User: The target is bacterial adenosylmethionine decarboxylase: MVAGVYRGRHLLIDCNEVPRSVCLDDQGVLDAMARAARRAGATVISQVRYRFGHESAPGFTAMVLLDESHCSAHSYADLGQIALDIFTCGKTSPQAILEHLREEIDLGSITTRQLERFSLEEGPAADGQNSETHREEQANP

The starting binder is a nanobody, numbered sequentially: QVQLQESGGGLVQPGGSLRLSCAASGSDGRFDFMGWYRQPPGKQREWVATIDSGGDATYADSVKGRFAISRDNAKNTVYLQMNDLKPEDTAVYYCNALNQYTDSWGQGTQVTVSS

Structure prediction before any mutation:
Amino acid sequence: MVAGVYRGRHLLIDCNEVPRSVCLDDQGVLDAMARAARRAGATVISQVRYRFGHESAPGFTAMVLLDESHCSAHSYADLGQIALDIFTCGKTSPQAILEHLREEIDLGSITTRQLERFSLEEGPAADGQNSETHREEQANP
Amino acid sequence: QVQLQESGGGLVQPGGSLRLSCAASGSDGRFDFMGWYRQPPGKQREWVATIDSGGDATYADSVKGRFAISRDNAKNTVYLQMNDLKPEDTAVYYCNALNQYTDSWGQGTQVTVSS
């Protein structure tokens, strides 16, 4: 039997008109992403970044590995753009991570699309051992 | 172009309730998120609550358990029910709506919680 839930939510965020200083601040953005994830109730496992500019346009990639989740940023410094991805399973809202991040750094004007990963057909739950909906309610701020 | 119109602000005593509304016009599309932010006197704007198109809501810690966000997708309208209001909830409350095309903000509505 299939409960009316999904296994994960994937939030895609296109940031435009981002200050060039932010688009070049790979460490600062990485640190802010990790802090935002912690404030949203996620556990940060690992952080990595890589700054471009040797043989490519200036920018960076930053990634935060979370317990059962992840976040990433890809910067296009010459365009004032950052592509953000936030994927969470169950308890942590990707949108809560975005809201905390948006309070900390200037992401310019954003647009968003949220995707459900492995959407399940709504119906009565049978022997649901994964209480994702229950955990989500307890974990949300 | 998208326009957001807030309403429902006002003066209320501590412990009281208010319900804010924000209607979006000028878009045929749905918004992935609609939400509320507030700016207390002399402070930076802060997030209050957000709700996605499926009805999943998230809240800032300071309002959890006292505020409830809801939306009517057919009317492109988001609501904020504010209960057990405290003086620190005094702020201009702003509506925000997001999708793949727009990051739209309302003009704000004043909420004042005072004896």

Reply: All structures and binding effects here are computed, not measured.

User: What does D56E/Q100E/Y101R do?

Reply: It underperforms the start in silico. Originally, binder D56 forms a salt bridge with target R9, Q100 hydrogen-bonds to target T112 and R113, and Y101 grazes target T111. The mutant cannot be placed reliably, so the cause is unclear. The start remains the incumbent.

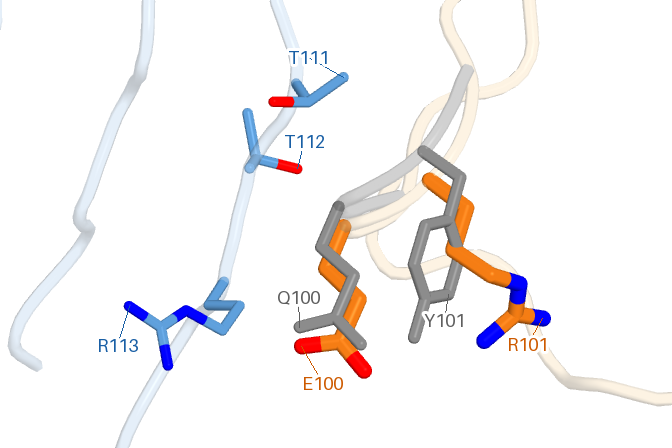
Q100E/Y101R near target T111, T112 and R113, with old side chains gray, new ones orange and target residues blue. Each close-up shows one of several predicted models, with close polar atoms joined by dashes; the text counts only contacts that most of the models share.

User: And T50N/D103H?

Reply: This scores far below the incumbent. Binder T50 rests against target Q95, while D103 in CDR3 pairs with target R102 and hydrogen-bonds to the target's I110 backbone. No dependable pose emerges. Losing the negative charge beside R102 may hurt, though T50N could contribute.

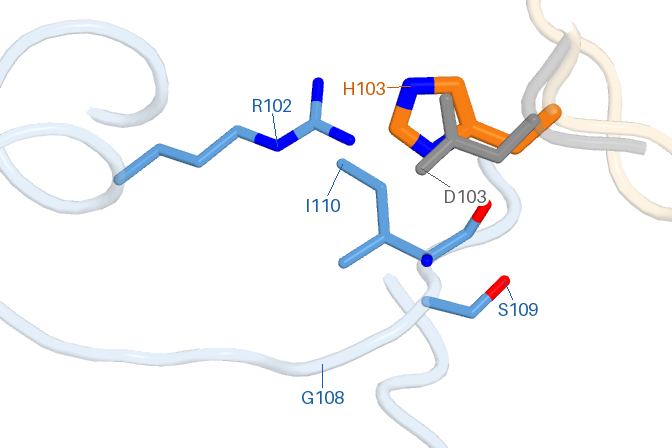
D103H overlaid on the incumbent's pose, near target R102 and I110.

User: How about N99G/T102E?

Reply: It outperforms the start in silico and becomes the incumbent. G99 keeps the backbone hydrogen bond to target T112, which needs no side chain, and adds another, although binder Q100 loses its own. Where T102 only skimmed the target, the longer E102 hydrogen-bonds to target N16 and lies against S109 and T111. Either CDR3 mutation could explain the gain.

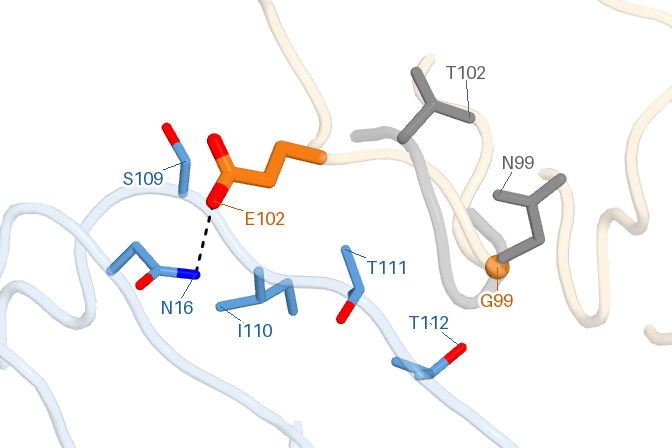
N99G/T102E near target N16, S109, T111 and T112.

User: What about R30I/T58V?

Reply: It scores about level, so the incumbent stays. V58 in CDR2 settles against target Q95 and A96, which threonine hardly reached. In CDR1, I30 escapes a like charge at target R113 but gives up arginine's hydrogen bond to target T112. Gains and losses may cancel.

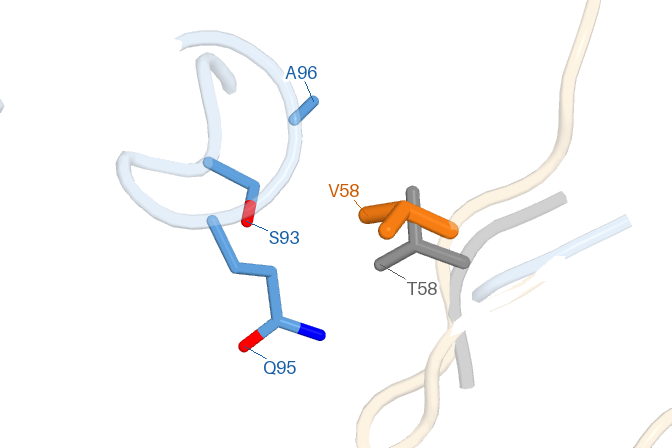
T58V beside target S93, Q95 and A96.

User: And T50K/D103K?

Reply: The pair is expected to reduce affinity sharply. Binder T50 hydrogen-bonds to target Q95 in the incumbent, and D103 pairs with target R102. The mutant's placement is uncertain, but K103 plausibly repels that arginine, and K50 may crowd the target helix.

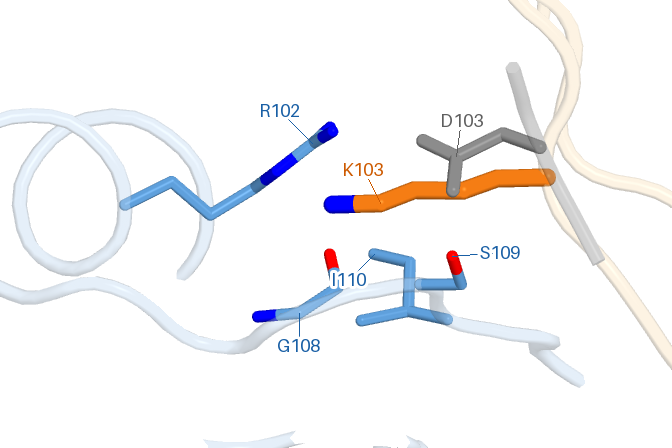
D103K overlaid on the incumbent's pose, near target R102 and I110.

User: How does F33I/T58S/G99Q fare?

Reply: It is computed to be strongly unfavorable. The incumbent's F33 ring in CDR1 covers target L11, Q95 and Q114, G99 bonds to target T112, and T58 makes little contact. Isoleucine may fill the ring's space poorly, but there is no trustworthy pose to show it.

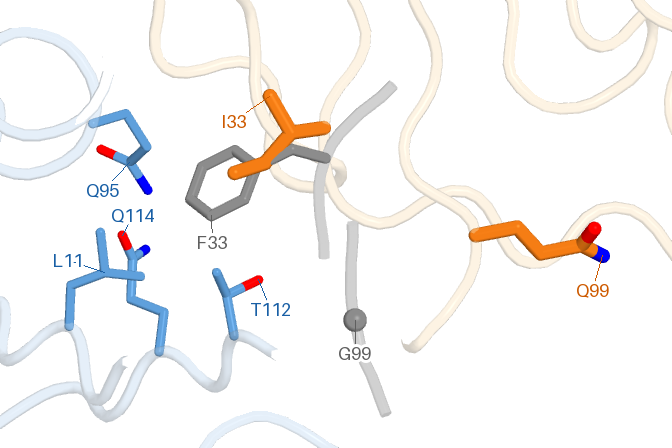
F33I/G99Q near target L11, Q95, T112 and Q114.

User: What happens with Y101R/D103Q?

Reply: It underperforms heavily in silico, with no reliable pose. Binder Y101 only brushes the target, whereas D103 holds the salt bridge to target R102. Removing that acid and adding arginine probably suits this positively charged patch badly.

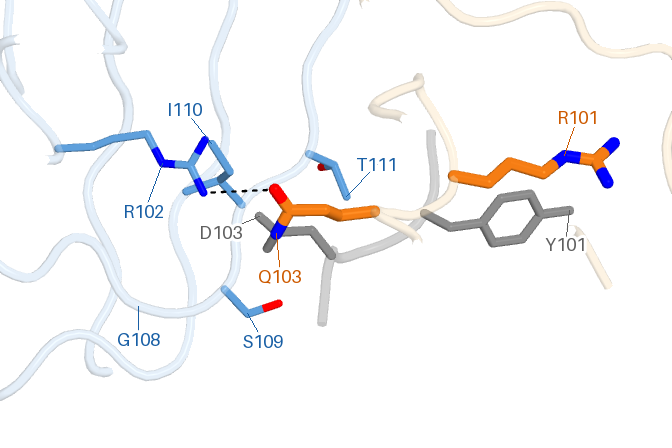
Y101R/D103Q near target R102, I110 and T111.

User: And R30I/D32L/D103Q?

Reply: This mutant scores far below the incumbent. Binder R30 and D32 both hydrogen-bond to target T112, which hydrophobic side chains cannot do. The new contacts are unresolved, but another loss of the binder's D103 charge is a likely contributor.

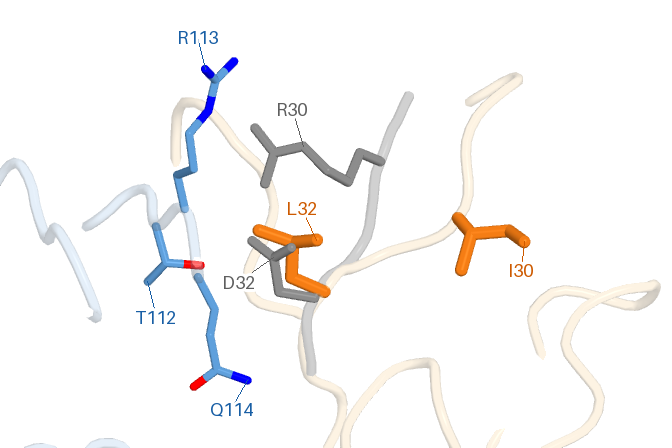
R30I/D32L overlaid on the incumbent's pose, near target T112, R113 and Q114.

User: What does T50R/N96R/Y101F give?

Reply: A large reduction in affinity is expected. Binder T50 fits against target Q95, while N96 and Y101 lie at the fringe, near target R102 and T111 respectively. Without a credible pose, crowding by R50 and repulsion between R96 and target R102 remain guesses.

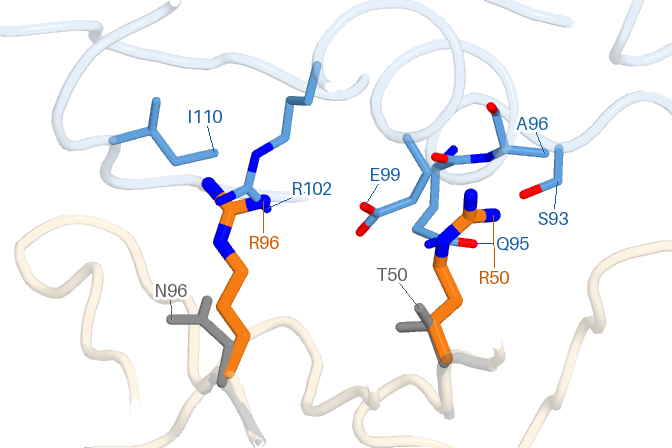
T50R/N96R overlaid on the incumbent's pose, near target Q95, E99 and R102.

User: How about I51V/Q100E/D103E?

Reply: It is computed to be favorable, and all three mutations carry forward. Where Q100 made only glancing contact, E100 forms a salt bridge with target R113 and restores the backbone bond to target T112. Binder E103 keeps the bridge to target R102 but loses the bonds to I110, and binder R30 and D32 release T112. Position 51 has no steady contact either way. Matching both target arginines with acids plausibly outweighs the losses.

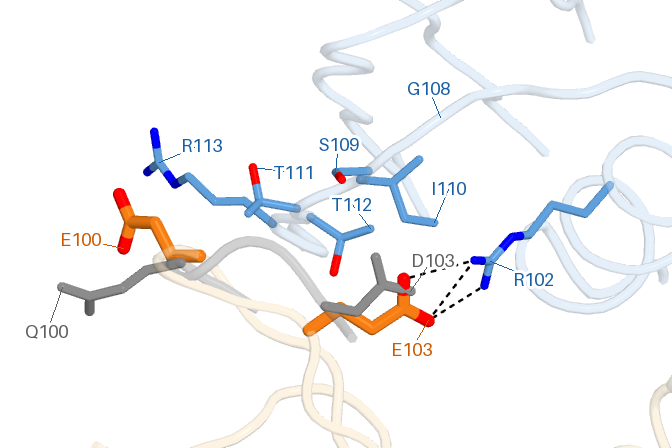
Q100E/D103E near target R102, I110, T112 and R113.

User: And F33L/L98F/E100L?

Reply: It scores far below the new incumbent and cannot be positioned with confidence. E100L removes the acid facing target R113, F33L removes the ring over target L11, and L98F adds bulk where leucine fits against target I110 and T112. Any of these could be responsible.

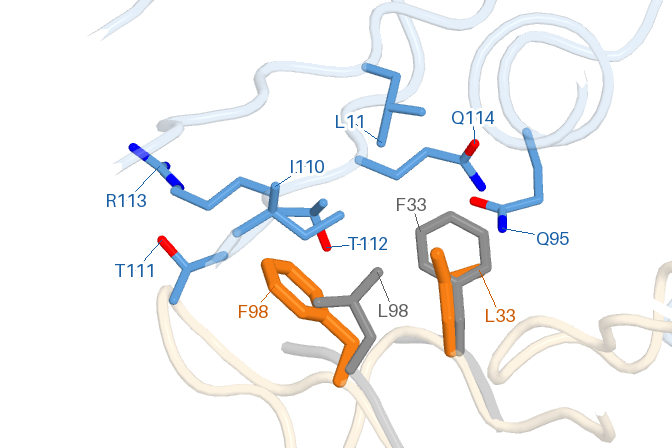
F33L/L98F overlaid on the incumbent's pose, near target L11, Q95, I110 and T112.

User: What about D28I/D32L/D56E?

Reply: This is expected to enhance affinity and becomes the incumbent. L32 trades aspartate's hydrogen bond to the target's Q114 backbone for packing against that residue. Binder F33 shifts from target Q114 to T112, and D52 loses its bond to Q114. E56 preserves the salt bridge with target R9, and position 28 stays out of steady contact. The new packing may help, though it is not isolated. With D56E and Q100E both accepted, Y101R becomes the likeliest liability in the first mutant.

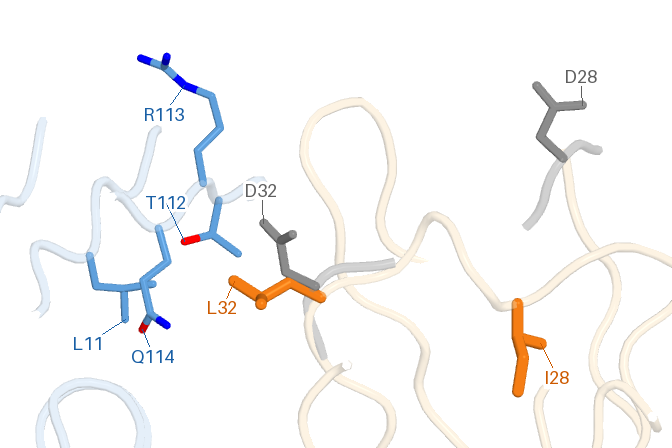
D28I/D32L with target L11, T112, R113 and Q114.

User: How does S53T/T58I do?

Reply: It outperforms the incumbent in silico and replaces it. T58 had been hydrogen-bonding to target Q95, whereas I58 lays a hydrophobic side chain against Q95 and A96. Binder W47 gains packing with target E103, and T50 bonds to target E99. Position 53 makes no lasting contact before or after, so I58 is the likelier contributor.

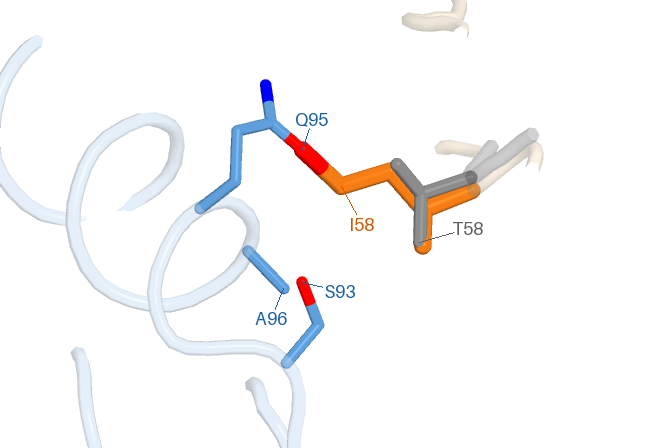
T58I beside target S93, Q95 and A96.

User: And T53D/E103Q?

Reply: The pair is computed to be unfavorable. Binder Q103 hydrogen-bonds to target R102 and touches I110, but the salt bridge is gone, and position 53 still has no steady contact. Since glutamine resembles glutamate in size, the missing charge probably matters.

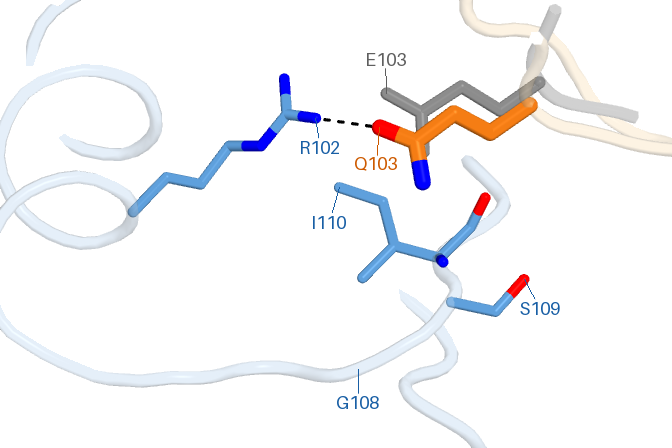
E103Q near target R102 and I110.

User: What does L98G/E102D do?

Reply: It underperforms by a wide margin in silico. Binder L98 lies across the target strand at I110, T111 and T112, and glycine loses all that packing. Binder position 102 makes only faint contact with either acid, pointing to the lost leucine as the probable cause.

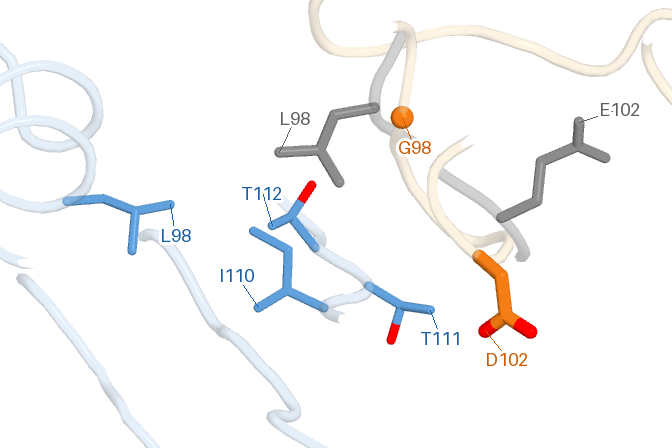
Binder L98G/E102D near target L98, I110, T111 and T112.

User: And T50S/G54S/G99R?

Reply: It scores far below the incumbent. There, binder T50 contacts target Q95 and E99, G99 pairs with the target's T112 backbone, and G54 has no stable contact. Arginine might disturb that pairing or repel target R113, but no reliable pose separates the mutations.

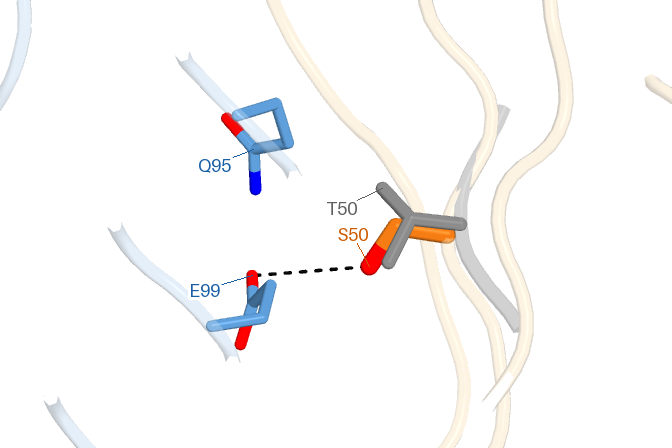
T50S beside target Q95 and E99.

User: Which design is best overall?

Reply: The incumbent, carrying D28I/D32L/I51V/S53T/D56E/T58I/N99G/Q100E/T102E/D103E, scores far above the start and has a confidently predicted interface: QVQLQESGGGLVQPGGSLRLSCAASGSIGRFLFMGWYRQPPGKQREWVATVDTGGEAIYADSVKGRFAISRDNAKNTVYLQMNDLKPEDTAVYYCNALGEYEESWGQGTQVTVSS

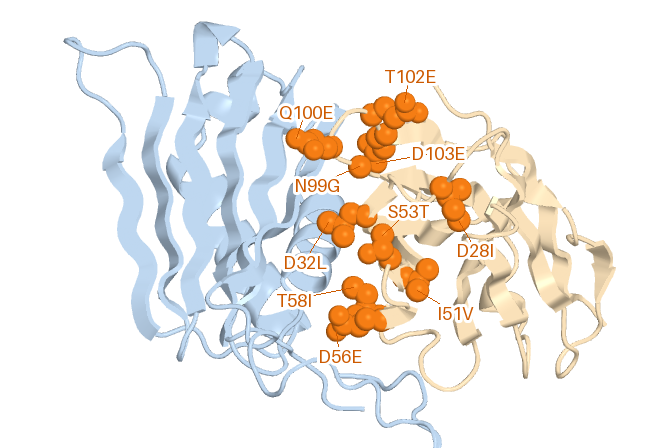
The final complex, with the target pale blue, the binder pale orange and side chains that differ from the start as orange spheres.

User: What does this target want from a binder?

Reply: The predictions favor acids at binder positions 56, 100 and 103, facing target R9, R113 and R102 respectively. Along the target's strands, they favor backbone pairing from binder G99 and E100 to T112, supported by hydrophobic L32 and L98 and aromatic F33. Against the target helix, they favor hydrophobic I58, small polar T50, and the framework aromatics Y37 and W47, which no mutant here varies.

They disfavor neutralizing or reversing the charge at binder position 103 and stripping the side chain from 98. Less certainly, because these mutations come in groups, they also disfavor replacing binder F33 or T50 and adding positive charge to CDR3 near the target's arginines.